# Shaping a Nanobody Interface Against PyrR

## The target and its site

The target is the bifunctional protein PyrR from Chloroflexota, and the sequence studied may represent one domain of it. The site combines a helical surface, where hydrophobic and charged side chains sit close together, with a neighbouring loop.

Target sequence: MNSVLSAPALSKTIARLSYEITEGCPDASNLILMGILTRGATLATRLSSHISNIKGIGPLVESLDVSMFRDDTITAPDTLFNPIQTNTENRHVILIDDVMYTGRTMLAAIEAIKRSGRPKLIQLAVLIDRGHRQMPLRPEYVGKNIPTSLTEHVRVKLSEVDGTDEVVIEKRKG

The starting binder is a nanobody of 112 residues: EVQLVESGGGLVQAGGSLRLSCVASGINISGNITAWYRQPPGNERDWVATIFLSTTLYADSVKGRFTVSRDNAKNTLYLQMNSLEPEDTATYYCWDDRKNIWGQGTLVTVSS

Structure prediction before any mutation:
């Protein structure tokens, strides 16, 4: 494991993302941060706290479970359960995840959001963009670009879930 | 055997239209992320369009001119290409993310 982002550096990165979102979304009252479980939800909560300190009012935060779209499980469209409770109609939604992968979780999240309303805008925010996506889903907000080889895996650690704040690169076997 | 087979390519004049088909066998594509890519002569493969359930995404270069769709009963992915330009000349491939499998490609040539 190679550490590429320390706890202080991660904290500064999240603070910067909060300022960028604030500048890109002047009406915080219309903003929803949708955090993809698990670490995307933790990040969304941290971002909301920072935005609240900047604007005096924080955006709505909701956690989004897209686990039924994992590669080893297939859910038929008519059995898709959408747990989104917030009305997304005409809202500015920012989807938040820890690492940008192939885009499947982001597409699943977009599908779930569209079933709960017709949002005005959906944007993507990720802490780490590793640069090897097959689909060009370009996040509007990126914490850090960490180009990796196809044999490398980026792992984000957050204290709420993992006991420490850190980003590491792991080499995959095989 | 899992297989994706593209068809519908050919020679068309600029401003014309073509409809590409990708028939899947050995895999049900209705719940999968499926996409069209193209490889212009001498260049790398570029993403064109993606469909997943009710969501469609398009490259900026084709937005408004191309439409991706799927017929689940025929297990077939389509690409409707309108207002074709010479820059659209490429071999077009369909792709399924579940099995990470590509078709053999169909050649589209757009003449000026």

All structures and binding outcomes described here are computed rather than measured.

In the starting model, the binder's CDR2 lies against the target helix around Leu107, Ala108 and Glu111, while Ile33 of CDR1 and Asp97 of CDR3 meet target Arg104. Binder Tyr37, Trp47, Thr50 and Trp95 face the target loop from Gln134 to Pro136. Each candidate is built from, and compared with, the best design so far, called the template. Changes always refer to binder residues.

## CDR2 and the surrounding hydrophobic contacts

The first candidate carries p.Thr55Val in CDR2, where the threonine hydrogen-bonds to target Glu111 through both backbone and side chain. This variant is predicted to engage the target more strongly than the starting design does. Val55 gives up those bonds and rests against target Ile110 and Glu111, while binder Ser54 gains a backbone hydrogen bond to target Lys114. Valine has nearly the shape of threonine, with a methyl replacing the hydroxyl, so it probably suits the nonpolar Ile110 without needing extra room. This candidate becomes the template.

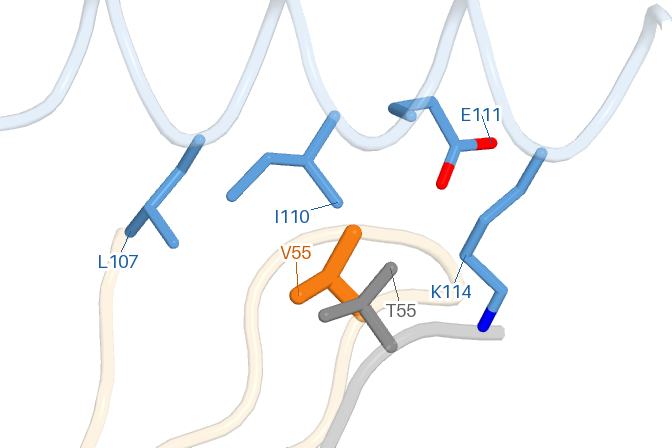
The p.Thr55Val change beside target Ile110, Glu111 and Lys114, with the old side chain in gray, the new one in orange and target residues in blue. Throughout, dashed lines are the polar contacts of just the one model drawn; the description keeps to bonds found in a majority of the models.

The next candidate combines p.Phe52Asp and p.Leu57Phe in CDR2 with p.Trp95Ala in CDR3. In the template, Phe52 lies against target Ile74, Arg104, Leu107 and Ala108, Leu57 grazes target Leu107 and Leu137, and Trp95 contacts target Gln134. The combination appears to impair predicted binding severely. No reliable bound arrangement emerges. Removing two aromatic side chains plausibly costs much nonpolar contact, although the three effects cannot be separated.

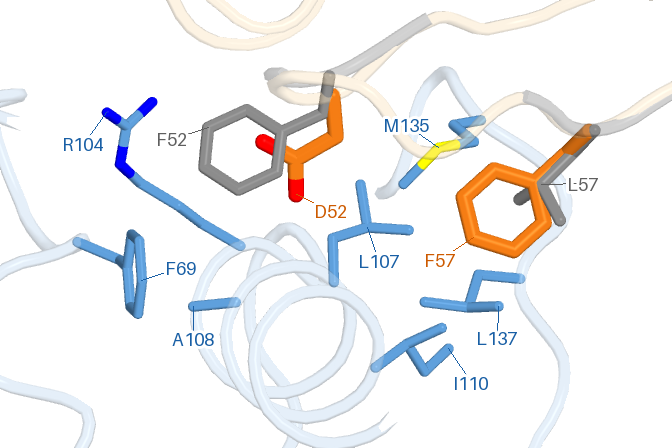
The p.Phe52Asp and p.Leu57Phe changes, laid onto the template's pose, near target Arg104, Leu107, Ala108 and Leu137.

Three adjacent CDR2 residues change together in p.Leu53Glu, p.Ser54Gly and p.Val55Ile. Leu53 contacts target Phe69 and Glu111, Ser54 hydrogen-bonds to target Glu111 and Lys114, and Val55 meets target Ile110 and Glu111. According to the prediction, these changes may render the binder far less potent than the template. The binder cannot be placed with confidence. A new carboxylate may repel target Glu111, and glycine removes a bonding hydroxyl while loosening the loop, but neither explanation is tested alone.

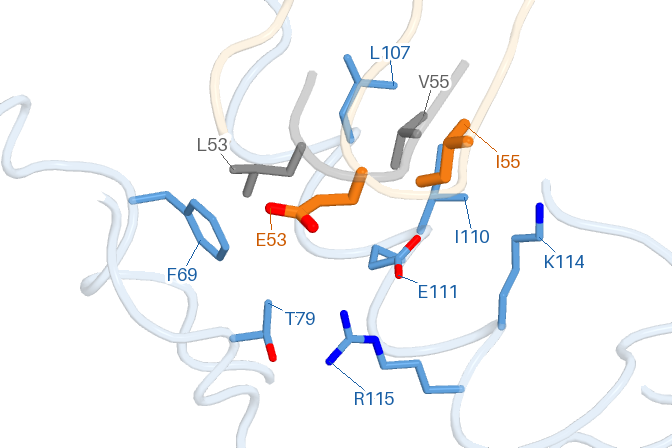
The p.Val55Ile and p.Leu53Glu changes with target Phe69, Ile110, Glu111 and Lys114.

Another candidate introduces three phenylalanines through p.Ile33Phe in CDR1 and p.Thr50Phe and p.Leu57Phe in CDR2. Ile33 sits against target Arg104, Leu107 and Met135, Thr50 also meets Met135, and Leu57 lightly touches target Leu107 and Leu137. Introduced into the binder, these changes give a predicted affinity that is heavily compromised. The modelling yields no convincing complex, perhaps because the space between the target's helix and loop cannot hold so much added bulk.

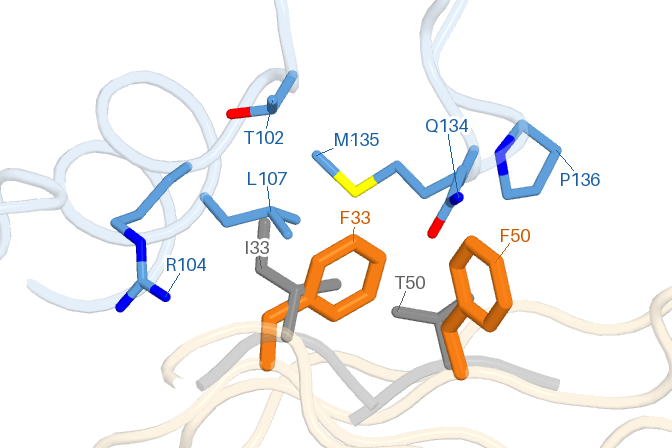
The p.Ile33Phe and p.Thr50Phe changes with target Arg104, Leu107, Met135 and Pro136.

The single change p.Val55Leu lengthens the CDR2 side chain that rests on target Ile110 and Glu111. Its computed affinity is diminished relative to the template. Leu55 keeps Ile110 but exchanges Glu111 for target Lys114. Binder Ser54 loses its backbone bond to that lysine, although binder Trp95 gains contact with target Met135. The longer side chain seems to disturb the seating of CDR2, suggesting that size matters here as well as hydrophobicity.

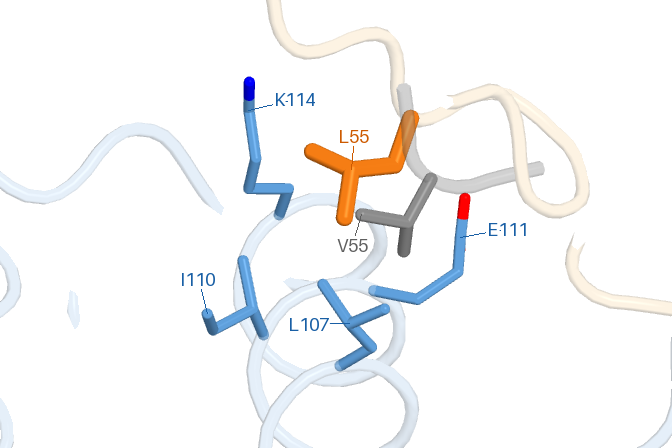
The p.Val55Leu change with target Leu107, Ile110, Glu111 and Lys114.

## CDR3 and its neighbours near the target's Arg104 and Gln134

The following candidate joins p.Phe52Trp in CDR2 to p.Arg98Glu and p.Asn100Gln in CDR3. Phe52 covers target Ile74, Arg104, Leu107 and Ala108, Arg98 lies near the like charge of target Arg104, and Asn100 brushes target Gln134. This variant is predicted to engage the target far less strongly than the template does. Its placement is uncertain. Reversing the charge at position 98 could in principle relieve repulsion, but any such benefit is outweighed, possibly by the larger ring at position 52.

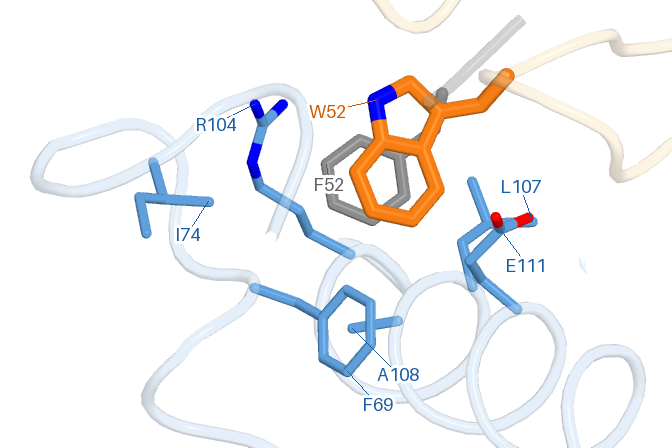
The p.Phe52Trp change with target Phe69, Ile74, Arg104, Leu107 and Ala108.

On its own, p.Asn100Asp places a negative charge at the CDR3 position that only skims target Gln134. It appears to have essentially no effect on predicted binding. Asp100 makes the same marginal contact, consistent with a peripheral position that tolerates either an amide or a carboxylate. The template stays as it is.

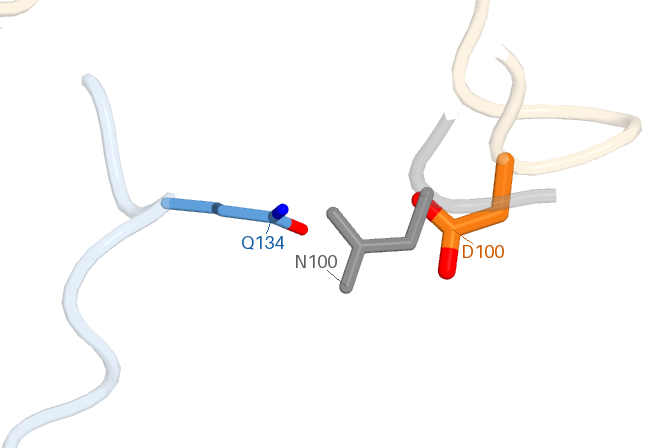
The p.Asn100Asp change beside target Gln134.

## The face of the target helix

Within CDR2, p.Phe52Trp is next combined with p.Leu53Asn and p.Val55Glu. Phe52 occupies the target patch around Leu107 and Ala108, Leu53 meets target Phe69 and Glu111, and Val55 meets target Ile110 and Glu111. The modelling suggests that this set may leave the binder much less potent than the template. No dependable binding geometry is found. Two hydrophobic contacts become polar and an acid arrives beside target Glu111, so the tryptophan need not be the cause.

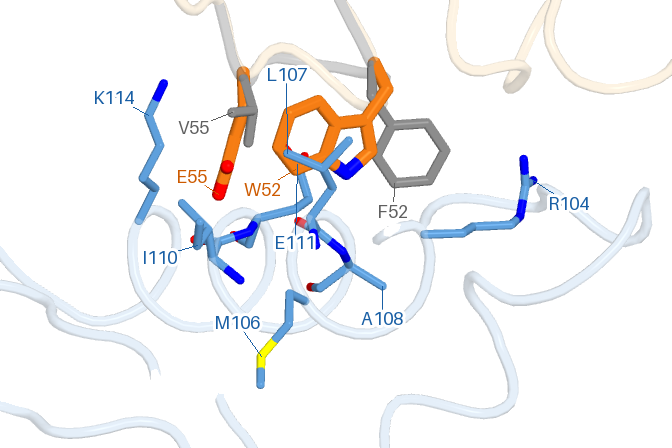
The p.Phe52Trp and p.Val55Glu changes, laid onto the template's pose, near target Leu107, Ala108, Ile110 and Glu111.

In CDR1, p.Ile33Lys replaces the side chain nestled against target Arg104, Leu107 and Met135. Introduced alone, it gives an expected affinity that is severely compromised. The model no longer settles on a credible complex. Lysine would bring a positive charge into a largely nonpolar contact next to the target's arginine, which probably costs both packing and electrostatic compatibility.

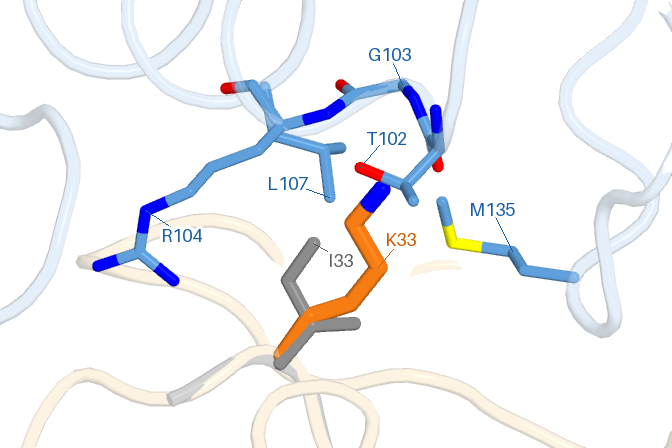
The p.Ile33Lys change, laid onto the template's pose, near target Arg104, Leu107 and Met135.

The change p.Val55Lys puts a long, basic side chain where valine contacts target Ile110 and Glu111. Predicted affinity is greatly diminished versus the template. Although pairing with Glu111 is chemically conceivable, no trustworthy structure supports it. Lysine is probably too long and too polar for this position, and target Lys114 may repel it.

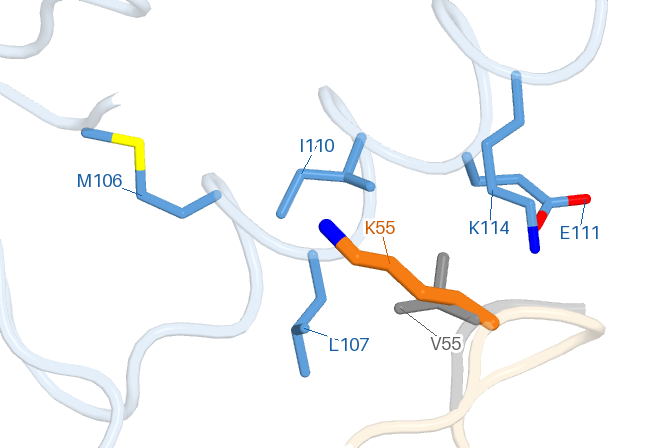
The p.Val55Lys change, laid onto the template's pose, near target Ile110, Glu111 and Lys114.

A further candidate carries p.Phe52Tyr and p.Ser54Tyr in CDR2 with p.Trp95His in CDR3. Phe52 lies on the target patch around Leu107, Ser54 bonds to target Glu111 and Lys114, and Trp95 leans on target Gln134. The variant is expected to engage the target much less strongly than the template does. Its position on the target is unresolved. Tyrosine at position 54 may crowd the serine's close hydrogen-bonding geometry, though added polarity at the other two positions could also contribute.

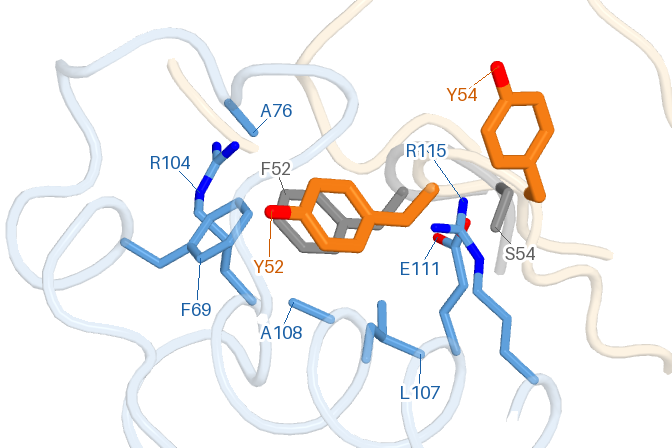
The p.Phe52Tyr and p.Ser54Tyr changes with target Phe69, Leu107, Glu111 and Arg115.

## The rim of the interface and the contacts within it

The changes p.Asn32Asp, p.Leu57Gln and p.Asn100Asp alter one residue in each CDR. All three original side chains make only glancing contact: Asn32 with target Arg104, Leu57 with target Leu107 and Leu137, and Asn100 with target Gln134. Together, the changes appear to improve predicted binding greatly.

Neither new aspartate holds a steady contact, and Gln57 only grazes target Leu107, Ile110, Leu124 and Leu137. Elsewhere, binder framework residues Glu44 and Asp46 gain salt bridges to target Arg133. Binder Ile33 trades target Met135 for Pro136, and binder Leu53 leaves target Phe69. The altered residues' own contacts do not explain the gain, which may reflect a shift in how the binder sits. No single change can be credited, although p.Asn100Asp alone was neutral earlier. All three join Val55 in the new template.

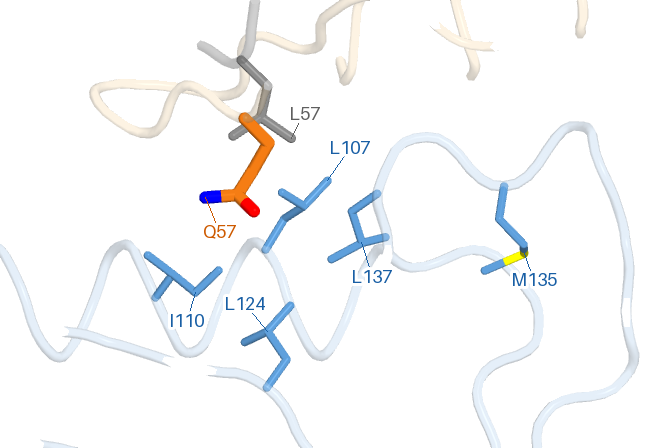
The p.Leu57Gln change with target Leu107, Ile110, Leu124 and Leu137.

On this template, p.Val55Leu again replaces the CDR2 valine, which still contacts target Ile110 and Glu111. By prediction, it may render the binder far less potent. This time no well-defined complex results. Leucine is thus disfavoured in both backgrounds, and the present seating may leave even less room for it.

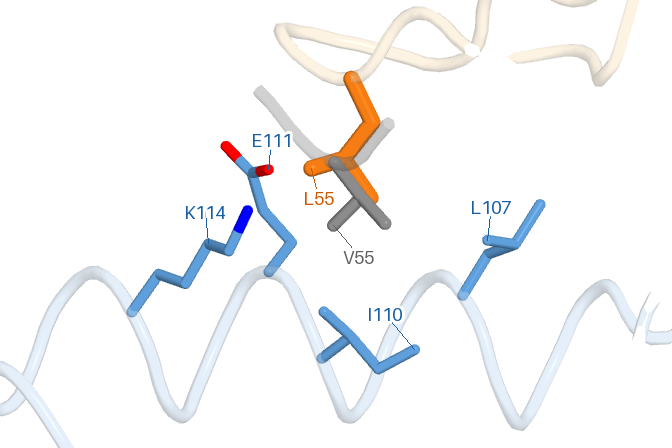
The p.Val55Leu change among target Leu107, Ile110, Glu111 and Lys114.

In CDR3, p.Asp97Tyr replaces the aspartate that forms a salt bridge with target Arg104. Placed in the binder, it gives a modelled affinity that is badly compromised. Tyr97 hydrogen-bonds to target Asp71 and lies against target Thr102 and Gln134, while binder Arg98 bonds to the backbone of target Thr73 but approaches the positive Arg104. Both salt bridges to target Arg133 disappear, as does the packing of binder Tyr37 against Gln134. The new contacts probably cannot repay the lost charge pairs.

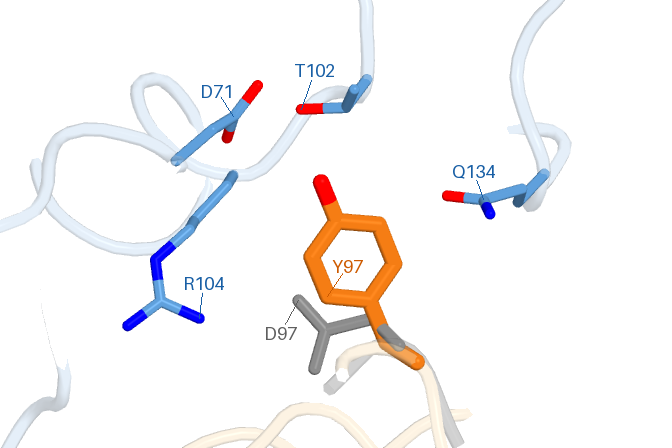
The p.Asp97Tyr change with target Asp71, Thr102, Arg104 and Gln134.

The CDR1 change p.Gly31Val adds a side chain where glycine scarcely reaches target Thr75. Computed affinity is sharply diminished against the template. Val31 contacts target Ile74 and Pro77 and makes a backbone hydrogen bond to target Arg104, and binder Leu53 regains target Phe69. However, binder Ile33 leaves target Pro136, binder Arg98 nears the like-charged Arg104, and both bridges to target Arg133 are lost. A local gain seems to draw the binder away from the target loop.

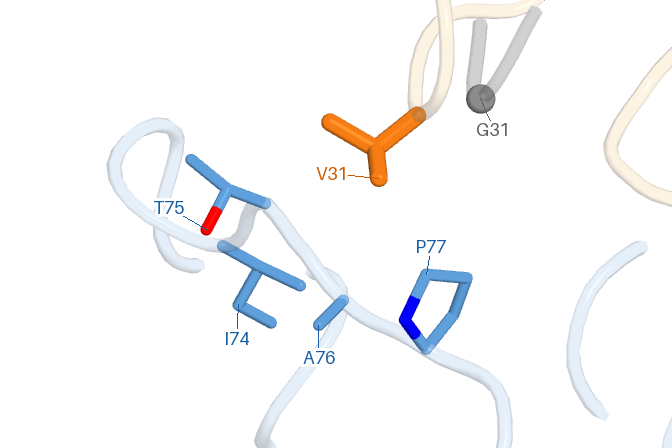
The p.Gly31Val change with target Ile74, Thr75, Ala76 and Pro77.

Another combination pairs p.Val55Trp in CDR2 with p.Trp95Val and p.Asp97Tyr in CDR3. In the template, Val55 meets target Ile110 and Glu111, Trp95 rests on target Pro136, and Asp97 pairs with target Arg104. This variant is predicted to engage the target far less strongly than the template does. It is modelled in a different pose, with Trp55 on target Thr22 and Ile54, Val95 just reaching target Lys12, and Tyr97 on target Lys12, Ala15 and Arg16. These contacts more likely signal loss of the original fit than a useful alternative site.

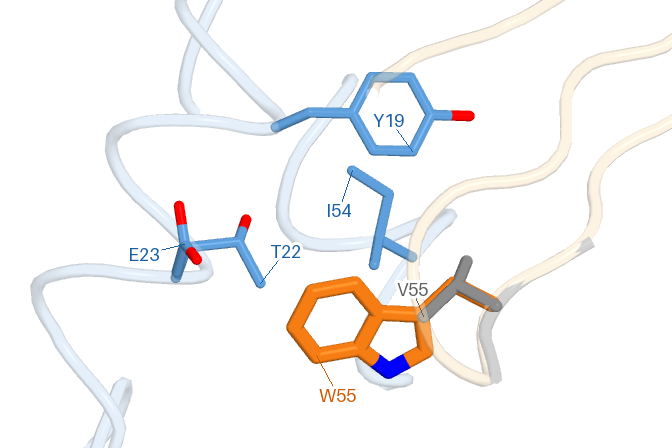
The p.Val55Trp change, with the template laid onto the candidate's pose, near target Tyr19, Thr22, Glu23 and Ile54.

## The interface as a whole

The best design carries p.Asn32Asp, p.Thr55Val, p.Leu57Gln and p.Asn100Asp. Its predicted binding is far better than that of the starting nanobody, and its interface is modelled with moderate confidence.

Final sequence: EVQLVESGGGLVQAGGSLRLSCVASGINISGDITAWYRQPPGNERDWVATIFLSVTQYADSVKGRFTVSRDNAKNTLYLQMNSLEPEDTATYYCWDDRKDIWGQGTLVTVSS

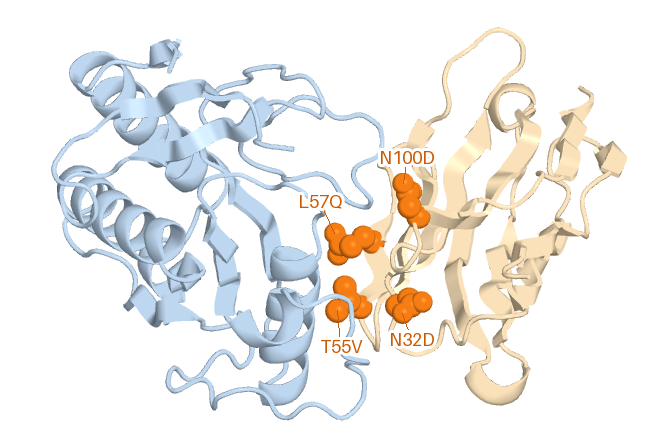
The whole final complex, with the target in pale blue, the binder in pale orange and the side chains that differ from the start as orange spheres.

Along the target helix, the predictions favour closely fitted hydrophobic side chains: binder Ile33 and Phe52 around target Leu107, and a compact valine at position 55 against target Ile110. Binder Leu53 and Ser54 supply packing and hydrogen bonds to target Glu111, and an acid at position 97 pairs with target Arg104. Single changes support the preferences at positions 33, 55 and 97, whereas those at 52 to 54 rest on contacts and combined changes.

Along the target loop, the favoured arrangement sets binder Tyr37 and Trp102 against target Gln134, binder Trp47, Thr50 and Trp95 against target Pro136, and the acidic binder residues Glu44 and Asp46 against target Arg133. At the binder's rim, Asp32, Gln57 and Asp100 are favoured as a set.

The predictions argue against lysine at binder positions 33 or 55, side chains larger than valine at 55, valine in place of Gly31, and tyrosine in place of Asp97. They favour a binder that holds helix and loop together over one that gains local contacts at the expense of its salt bridges.